Side-chain changes in a minibinder against a Flavobacteriaceae outer membrane protein

The starting design was a 63-residue minibinder whose two helices lay against the strands of an outer membrane protein beta-barrel domain-containing protein from Flavobacteriaceae. All structures and outcomes described here were predicted by models, and none was tested by experiment.

Target sequence: MKKITSLLLLCSLFIFQNSKAQNQPGDLVDDILLIADQFAKPAASAAAYQANSGWFSSAIALDKWEFEISANGNALFVPKSEQSFTVSNNNFKVLRIKNSTTGIVPTAFGKRSDVVYEGEILGQEFEFDAIEGIDKSVVIHPFVQLAVGLPYETEFAMRYAPEITIGEVAVSTVGFGLKHNLSQYFRFNDPDRDLQLAVSGAYNIFDVGYSFQPVDIKIATLDVIDVDANLWMAKALASKKYGNFEVFGGLGATNSNYDYIMGGSGSGLADVNNALLRIGDSQTQFKGDIGFNLYYDWFKFSTMITAGKFFNLNMGLHFRI

Starting binder sequence: MLEYVIKGIAIFLKVVEAAENDDDDMDVEELPAEVRDEHFEILFEMFEAAKEQDREERRRRHQ

A model of the two together, with the target as the first chain:
């Protein structure tokens, strides 16, 4: 009896150990998904601020059927806290950190880490380096706008940039905005003297690609992550002119929906991308703007700083037609 | 007024240069504050200039 019980215990331990050696490729995909989510989330948040930045710098609308074309630039600053994240062996199904239980690895914005992941799939051991970020703390996004004045002190604008690559970042945008002056409904509404108030909204399609040094994760080689975002913005504006100088401020909220797409090669890439469809996210963020405009006949210069999760600067050169 | 446009453009170009240098960013922690401070300095200078012009206009009307 006692020897049979001991033999059954040994067989149980042996069977249990062998079942752990049978980790499946799906378990590795789940671990990659966990890493990819934290890697890309700061990039998605930053995209929301860039896409929704620089919309409408005055509460005064263009006159009905007047046109304005603009050349614009946005610079977004990435804080240190958004450049790295912590990984732990406790969170993985298959992966573990080589020679440690925790590690600090970069987000899409961060610099290369010496962290190495290791694991075992179907009895075969493997390892790969943590995904590198682009090592950028400032992200530049140029674009153009076309605006037209509508009836009822209303202005429509379109924003466009084809895919433009600056360093490891490729950005494209299409957006539409609408501004409605509220001061037209109030007493003391002289646009050259009185405080002006407006409400505005925008919708943006914003695509960002982050290219990094290829990483071999056993089932695929990864070299880029794309963030495809659909973004809403609403902003209340106040402005006041002092001759050719105008000061403005705004308070706004954004809502973003985004998806991740991993680029690279290998038979497992499709499985990674199918899994990424499950972790698309939605965020609501708040922002405050302050800036000034300088008017010279058919020309306007604008500049705006934005406070929120990401500090950013917008500059615009505007030409009335 | 041209001097303020030049100053505004210069702020943005400084940021672009910092981004292109791909340095690791000790300047990035301080750069937002520098941008903020320069931006507000221009804003205050122009606001004070606007106030002074208004005072001078009033003095001329009383002569």
């Amino acid at each position: 009896m006692k020897k049979i019980t001991s033999l059954l215990l040994l067989c149980s331990l042996f069977i249990f150990q062998n079942s752990k050696a049978q980790n499946q490729p799906g378990d590795l995909v789940d671990d990659i998904l966990l890493i990819a989510d934290q890697f890309a989330k700061p990039a998605a948040s930053a995209a929301a601020y860039q896409a929704n930045s620089g919309w409408f710098s005055s509460a005064i609308a263009l006159d009905k059927w007047e046109f304005e074309i603009s050349a614009n630039g946005n610079a977004l600053f990435v804080p240190k806290s958004e450049q790295s994240f912590t990984v732990s062996n406790n969170n993985f199904k298959v992966l573990r950190i080589k020679n440690s239980t925790t590690g600090i690895v970069p987000t899409a914005f961060g610099k290369r880490s010496d962290v190495v992941y290791e694991g075992e799939i179907l009895g075969q051991e493997f390892e790969f380096d943590a995904i590198e970020g682009i090592d950028k703390s400032v992200v530049i996004h140029p674009f153009v706008q076309l605006a037209v004045g509508l009836p009822y002190e209303t202005e429509f604008a379109m924003r466009y940039a084809p895919e433009i690559t600056i360093g490891e970042v490729a950005v494209s945008t299409v957006g539409f905005g609408l501004k409605h002056n509220l001061s037209q409904y109030f007493r003391f509404n002289d646009p050259d003297r009185d405080l002006q108030l407006a409400v505005s909204g925008a919708y943006n399609i914003f695509d960002v690609g982050y290219s990094f040094q290829p990483v071999d994760i056993k089932i695929a080689t990864l070299d880029v992550i794309d963030v495809d975002a659909n973004l809403w913005m609403a902003k209340a504006l106040a402005s006041k002119k002092y001759g050719n100088f105008e000061v403005f401020g705004g308070l706004g909220a954004t809502n973003s929906n985004y998806d991740y797409i991993m680029g690279g090669s290998g038979s497992g890439l499709a499985d990674v991308n199918n899994a990424l469809l499950r972790i698309g996210d939605s965020q609501t963020q708040f922002k405050g703007d302050i800036g000034f405009n300088l008017y010279y006949d058919w020309f306007k210069f604008s500049t705006m700083i934005t406070a929120g999760k990401f500090f950013n600067l917008n500059m615009g050169l505007h030409f009335r037609i | 007024m041209l001097e303020y446009v030049i100053k505004g453009i210069a702020i943005f170009l400084k940021v672009v240069e910092a981004a292109e240098n791909d340095d690791d960013d000790m300047d990035v922690e301080e750069l937002p504050a520098e941008v903020r401070d320069e931006h507000f300095e221009i804003l205050f200078e122009m606001f004070e200039a606007a106030k002074e012009q208004d005072r001078e206009e009033r003095r001329r009307r009383h002569q």

On the binder's first helix, Val5, Ile9 and Phe12 covered a hydrophobic patch including target Phe301, Leu313 and Met315. The connecting loop passed target Asp135 and Lys136, and the second helix ran from target Phe77 and Phe311 across Phe292 to Phe245 and Tyr242. In each round, a script changed the best binder so far, called the working design, and the variant was compared with it.

Round 1 combined D25Y, L31V and I42Y. Loop residue Asp25 had been near the like charge of target Asp135, while Leu31 and Ile42 in the second helix touched target Phe77 and Phe292, respectively. The variant was far inferior by the score and was discarded. It could not be placed reliably on the target, so no contacts could explain the loss.

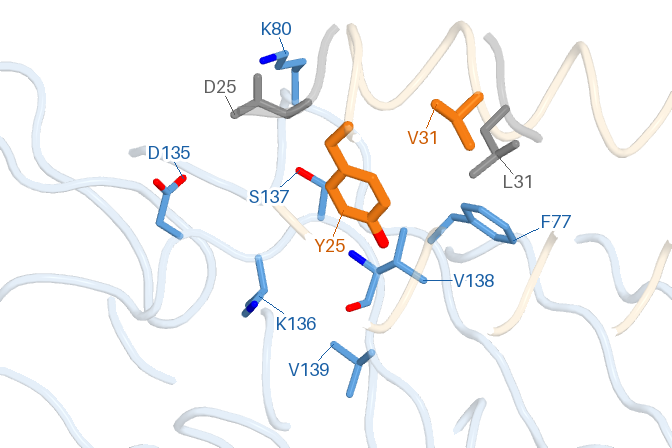
D25Y and L31V, overlaid on the earlier pose near target Phe77 and Asp135, with old side chains gray, new ones orange and target residues blue. Here and below, any dashes link polar atoms that lie close in one sampled model; the description keeps to bonds found in a majority of the models.

Round 2 made I11Q, A19E and E20R in the first helix. Ile11 had grazed target Leu313, and Glu20 target Lys136. Ala19 lay against target Val138 and Ile140, its backbone hydrogen-bonded to Lys136. The score hardly moved, and the working design stood. Gln11 packed against Leu313 and Glu19 formed a salt bridge with Lys136, while Arg20 found no steady partner. The cost of stripping water from the charges may have offset their attraction.

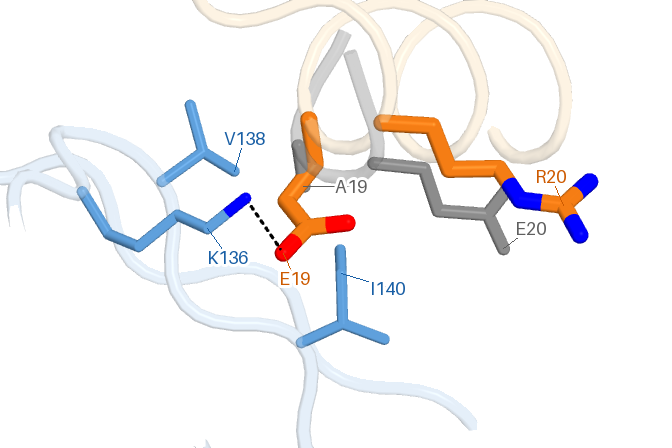
A19E and E20R beside target Lys136, Val138 and Ile140.

Round 3 introduced M1W, I42Y and L43F. The terminal Met1 had rested on target Leu294, Tyr295 and Tyr296, Ile42 on target Phe292, and Leu43 on target Phe245, Val247 and Phe292. By the score this set was far inferior, and it was dropped. Trp1 added contact with target Phe299 and a hydrogen bond to the Tyr295 backbone, Tyr42 stayed on Phe292, and Phe43 lost Phe245. Binder Val5 and Ile9 also lost some packing, suggesting that the added bulk displaced the first helix. I42Y, shared with round 1, was a suspect but was not isolated.

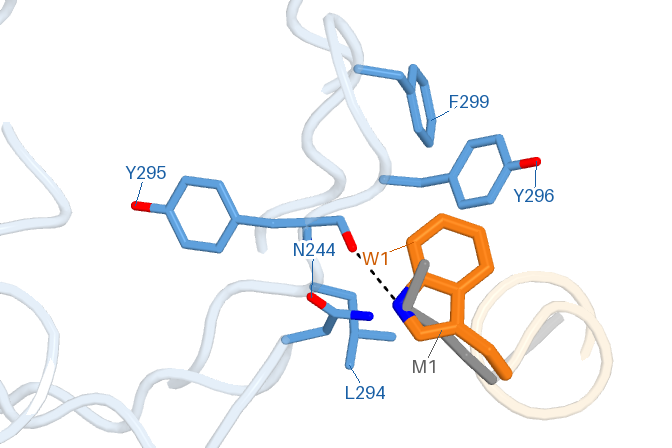
M1W near target Leu294, Tyr295, Tyr296 and Phe299.

Round 4 tested A19F, D24H and E29W. Ala19 had sat against target Val138 and Ile140, loop residue Asp24 had no steady partner, and Glu29 in the second helix brushed target Lys80. The result, far inferior by the score, was rejected. Without a dependable pose, the cause remained unclear.

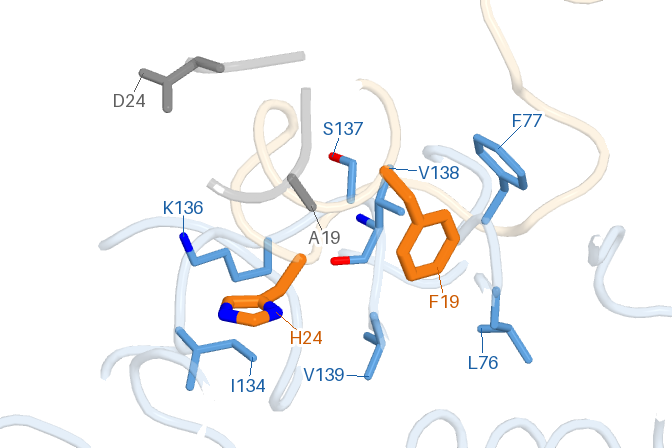
A19F and D24H, overlaid on the earlier pose near target Lys136, Ser137 and Val138.

Round 5 made the single change P32M, where the second helix met target Phe77 and Phe311. This variant was superior by the score and became the working design. Met32 touched the same two rings, while binder Val28 gained contact with Phe77 and binder Arg36 with Phe311. Proline lacks the amide hydrogen used in helical bonding, so replacing it with a flexible hydrophobic residue probably let this stretch settle against the target.

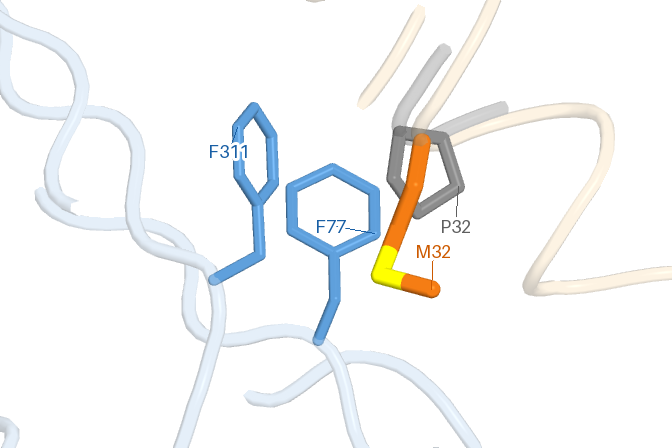
P32M beside target Phe77 and Phe311.

Round 6 brought together F12V, D24N and F40I. Phe12 had spanned target Gly73, Asn74, Leu313 and Met315, Asp24 now lay near target Asp135, and Phe40 in the second helix covered target Ile290 and Ile305. The combination proved inferior by the score and was set aside. Asn24 touched target Lys111 and hydrogen-bonded to Asp135, but Val12 reached only Met315 and Ile40 made no lasting contact. Losing two broad aromatic surfaces probably outweighed the relief of charge repulsion.

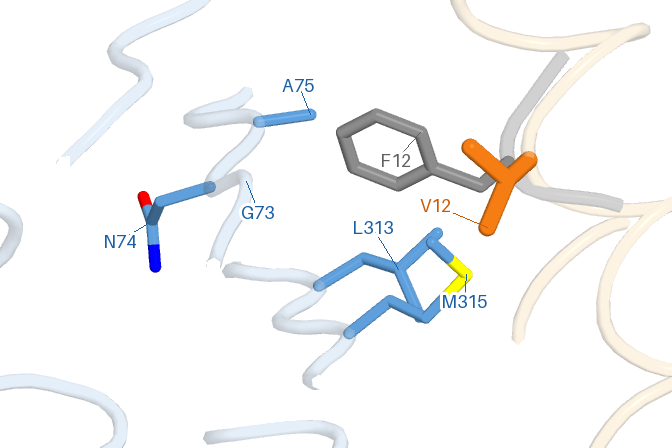
F12V near target Gly73, Asn74, Leu313 and Met315.

Round 7 comprised D22E, M46D and F47L. In the loop, Asp22 had touched target Lys136 and hydrogen-bonded to the backbone of target Ser137. In the second helix, Met46 met target Phe245, Phe292 and Leu294, and Phe47 met target Tyr242 and Phe245. The score rated the variant superior, and all three changes were carried forward. Glu22 added packing and a further hydrogen bond with Ser137, Leu47 kept both rings, and Asp46 kept only Phe245. Glutamate's longer reach may have helped, although no single change could be credited.

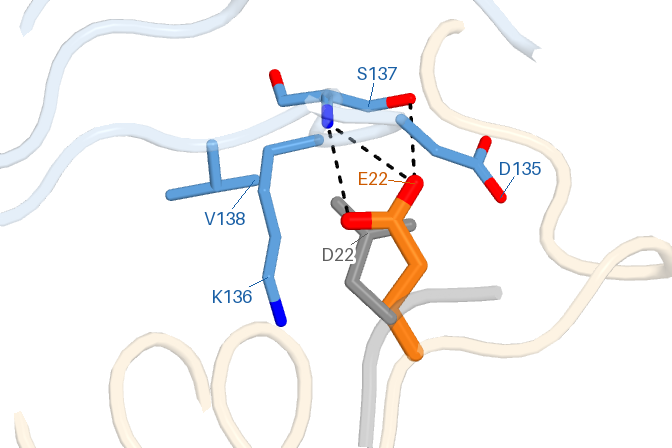
D22E alongside target Lys136 and Ser137.

Round 8 applied I11L, D46A and A50G. Ile11 had only skimmed target Leu313, Asp46 lay on target Phe245, and Ala50, a helical turn further along, touched target Tyr242 and Phe245. Superior by the score, this variant became the working design. Leu11 remained peripheral and Ala46 kept Phe245. Gly50 made little contact, but binder Gln53 now reached target Gly243 and the Asn244 backbone. Removing a charge from an aromatic surface, or allowing the helix a closer approach, could have accounted for the gain.

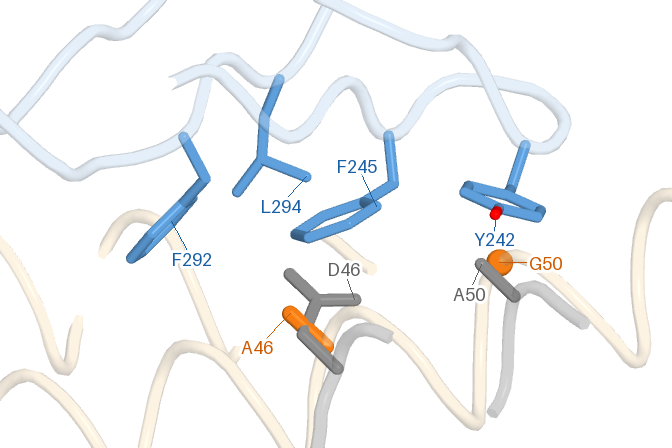
A50G and D46A near target Tyr242 and Phe245.

Round 9 tested E22P, at the glutamate that contacted target Lys136 and Ser137. The two designs were comparable by the score, and Glu22 was retained. Pro22 had no steady contact, while binder Asp27 gained a salt bridge to target Lys80. The lost hydrogen bonds were apparently dispensable or compensated elsewhere.

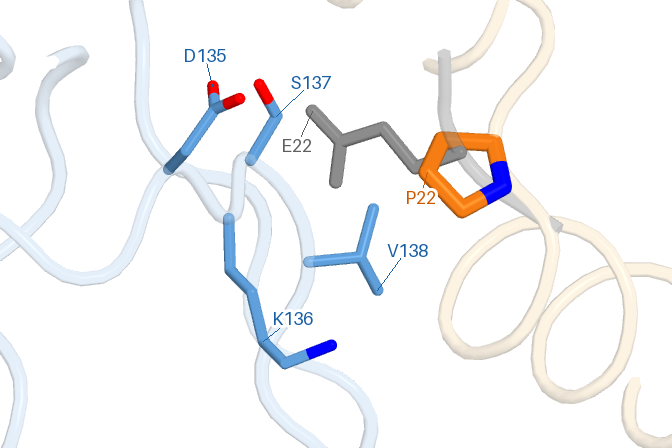
E22P next to target Lys136 and Ser137.

Round 10 made V28I early in the second helix, where valine touched target Phe77, Val78, Pro79 and Ser137. The score was essentially unchanged, so valine stayed. Ile28 exchanged Val78 for target Lys80, apparently shifting the packing without improving it.

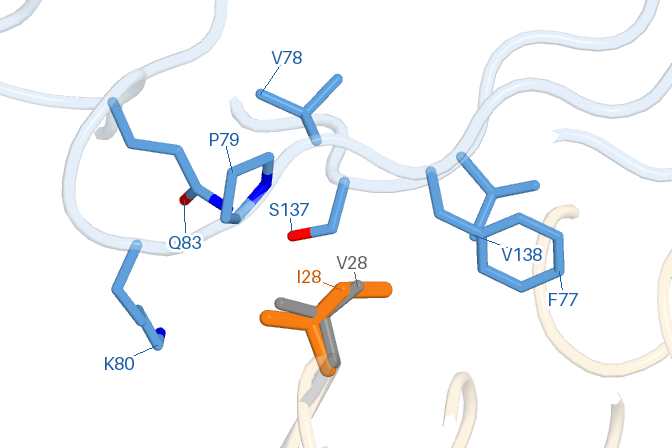
V28I among target Phe77, Val78, Pro79, Lys80 and Ser137.

In round 11, Q53E replaced a glutamine that lay against target loop residues Gly243 and Asn244. The variant was neither superior nor inferior by the score and was not adopted. Glu53 kept the hydrogen bond to the Asn244 backbone and added one to its side chain, but lost Gly243, plausibly an even trade.

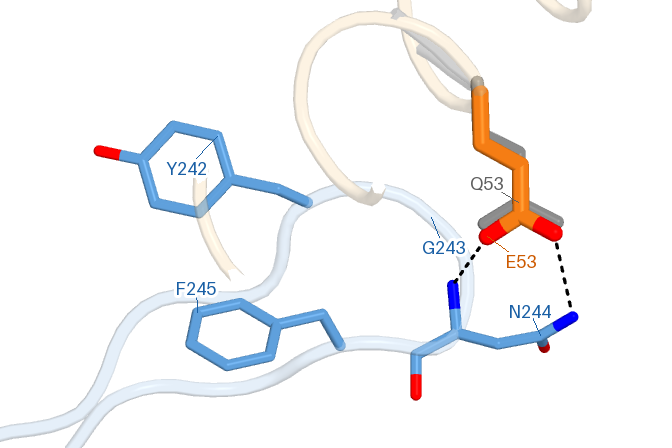
Q53E beside target Gly243 and Asn244.

Round 12 combined L11F, M26W and L47V. Leu11 had lightly touched target Leu313, loop residue Met26 had grazed target Ser137 and Val138, and Leu47 rested on target Tyr242 and Phe245. The variant emerged far inferior by the score and was dropped. Phe11 packed against Leu313 and Trp26 hydrogen-bonded to Ser137, but Val47 lost Tyr242, and the binder's first two residues lost their backbone hydrogen bonds to target Tyr296. Valine's short reach and weaker helix preference may have contributed, as may the two new rings.

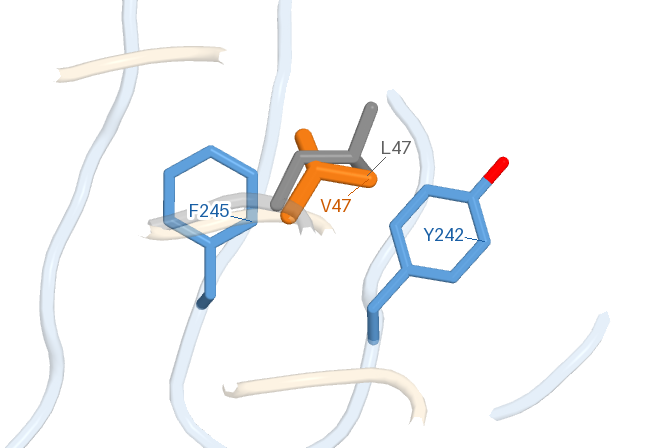
L47V facing target Tyr242 and Phe245.

Round 13 introduced E20M, where glutamate had made only glancing contact with target Lys136. By the score the change was neutral, and it was not kept. Met20 reached target Ile166, a contact perhaps too peripheral to matter.

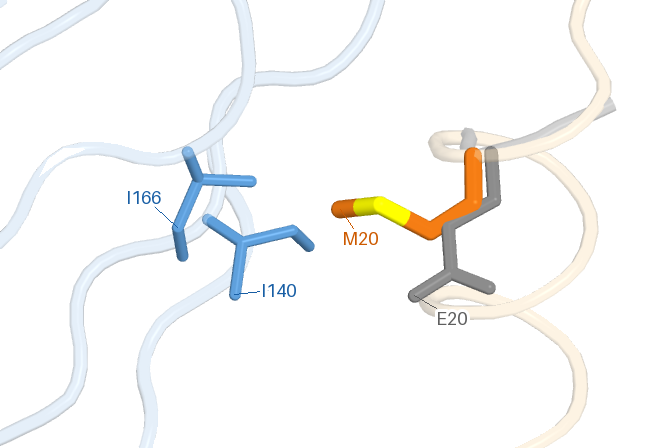
E20M near target Ile140 and Ile166.

Round 14 joined M26F, M32Q and H39W. Met26 had brushed target Ser137 and Val138, and Met32 lay on target Phe77 and Phe311. His39, in the second helix, contacted target Phe292, Thr303, Met304 and Ile305, with a hydrogen bond to Thr303. The variant scored about level with the working design, which remained in place. Phe26 packed more fully, Gln32 kept both rings, and Trp39 preserved the hydrogen bond while extending to target Ile290 and Gly291. Tolerance of glutamine suggested that round 5 owed more to removing proline than to methionine itself.

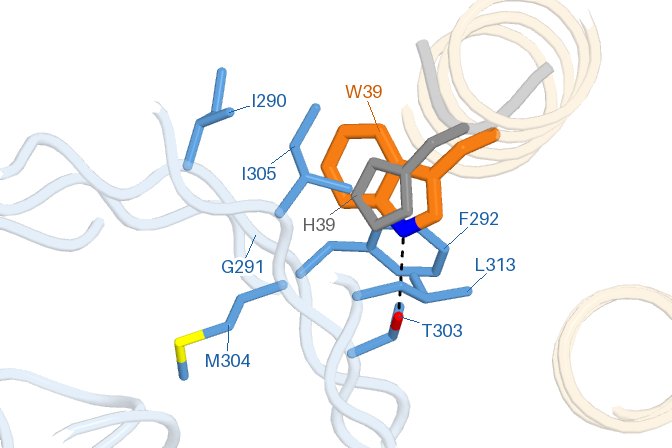
H39W over target Ile290, Phe292, Thr303 and Ile305.

Round 15 made L47Y at the leucine lying on target Tyr242 and Phe245. The score did not separate the designs, and leucine was retained. Tyr47 held both contacts, suggesting that either leucine or an aromatic ring had sufficient reach here.

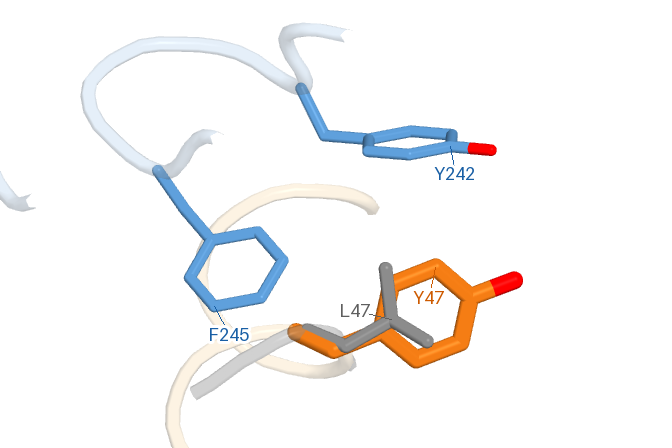
L47Y facing target Tyr242 and Phe245.

Round 16 tested A19M, L43Q and K51S. Ala19 had touched target Val138 and Ile140, Leu43 target Val247, Gly291 and Phe292, and Lys51, late in the second helix, target Tyr242. Roughly equivalent by the score, the variant was not taken forward. Met19 additionally reached target Ile166 and Lys136, Gln43 lay on target Phe245 and Phe292, and Ser51 scarcely met Tyr242. Gains and losses may have cancelled.

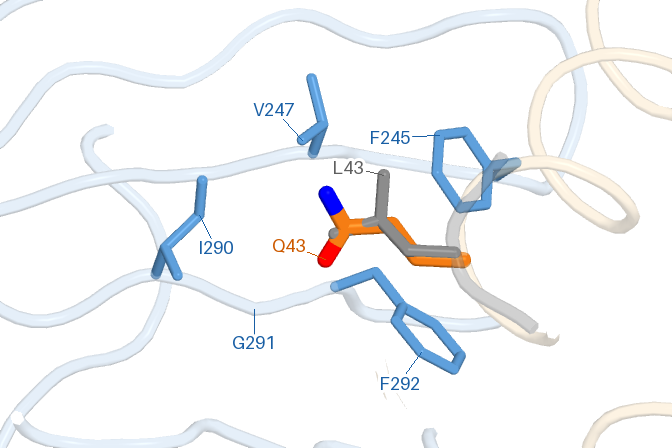
L43Q near target Phe245, Val247 and Phe292.

Round 17 combined M26F, E29D and L43F. Met26 had skimmed target Ser137 and Val138, Glu29 hydrogen-bonded to the backbone of target Lys80, and Leu43 sat on target Val247, Gly291 and Phe292. The score showed no clear difference, leaving the working design unchanged. Phe26 packed more closely and Phe43 added target Phe245, whereas the shorter Asp29 lost its hydrogen bond. L43F alone therefore seemed unlikely to explain round 3.

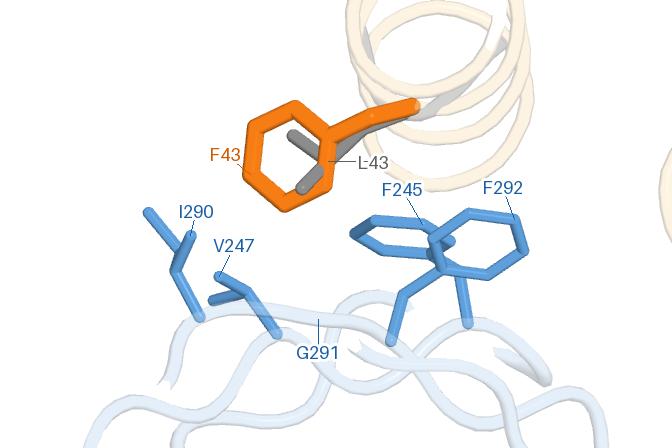
L43F near target Phe245, Val247, Gly291 and Phe292.

The best design overall was that of round 8. It carried I11L, D22E, P32M, M46A, F47L and A50G relative to the start, was far superior to it by the score, and had a confidently predicted interface.

Final binder sequence: MLEYVIKGIALFLKVVEAAENEDDDMDVEELMAEVRDEHFEILFEALEAGKEQDREERRRRHQ

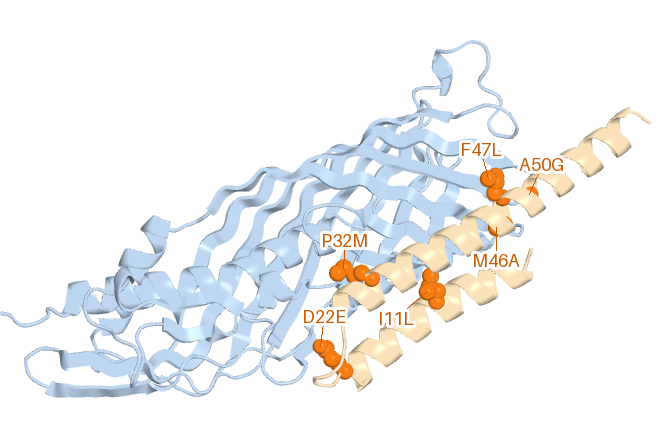
The final complex, with the target pale blue, the binder pale orange and side chains that differ from the start as orange spheres.

The predictions favored a largely hydrophobic face laid along the target's strands. Binder Val5, Ile9 and Phe12 covered target Phe301, Leu313 and Met315, while binder Val28, Leu31, Met32 and Val35 gathered around target Phe77. Binder His39, Phe40, Ile42 and Leu43 covered the region around target Phe292 and Ile305, with histidine or tryptophan at 39 supplying a hydrogen bond to target Thr303. The clearest preference was for methionine over proline at binder position 32. Mostly from combined changes, and so less certainly, the predictions also favored large aromatic residues at 12 and 40, small uncharged ones at 46 and 50, and leucine or a ring at 47. They disfavored combinations that shortened 12, 40 or 47 to a beta-branched residue or put tyrosine at 42, and extra contacts at the edges of the interface generally brought no predicted advantage.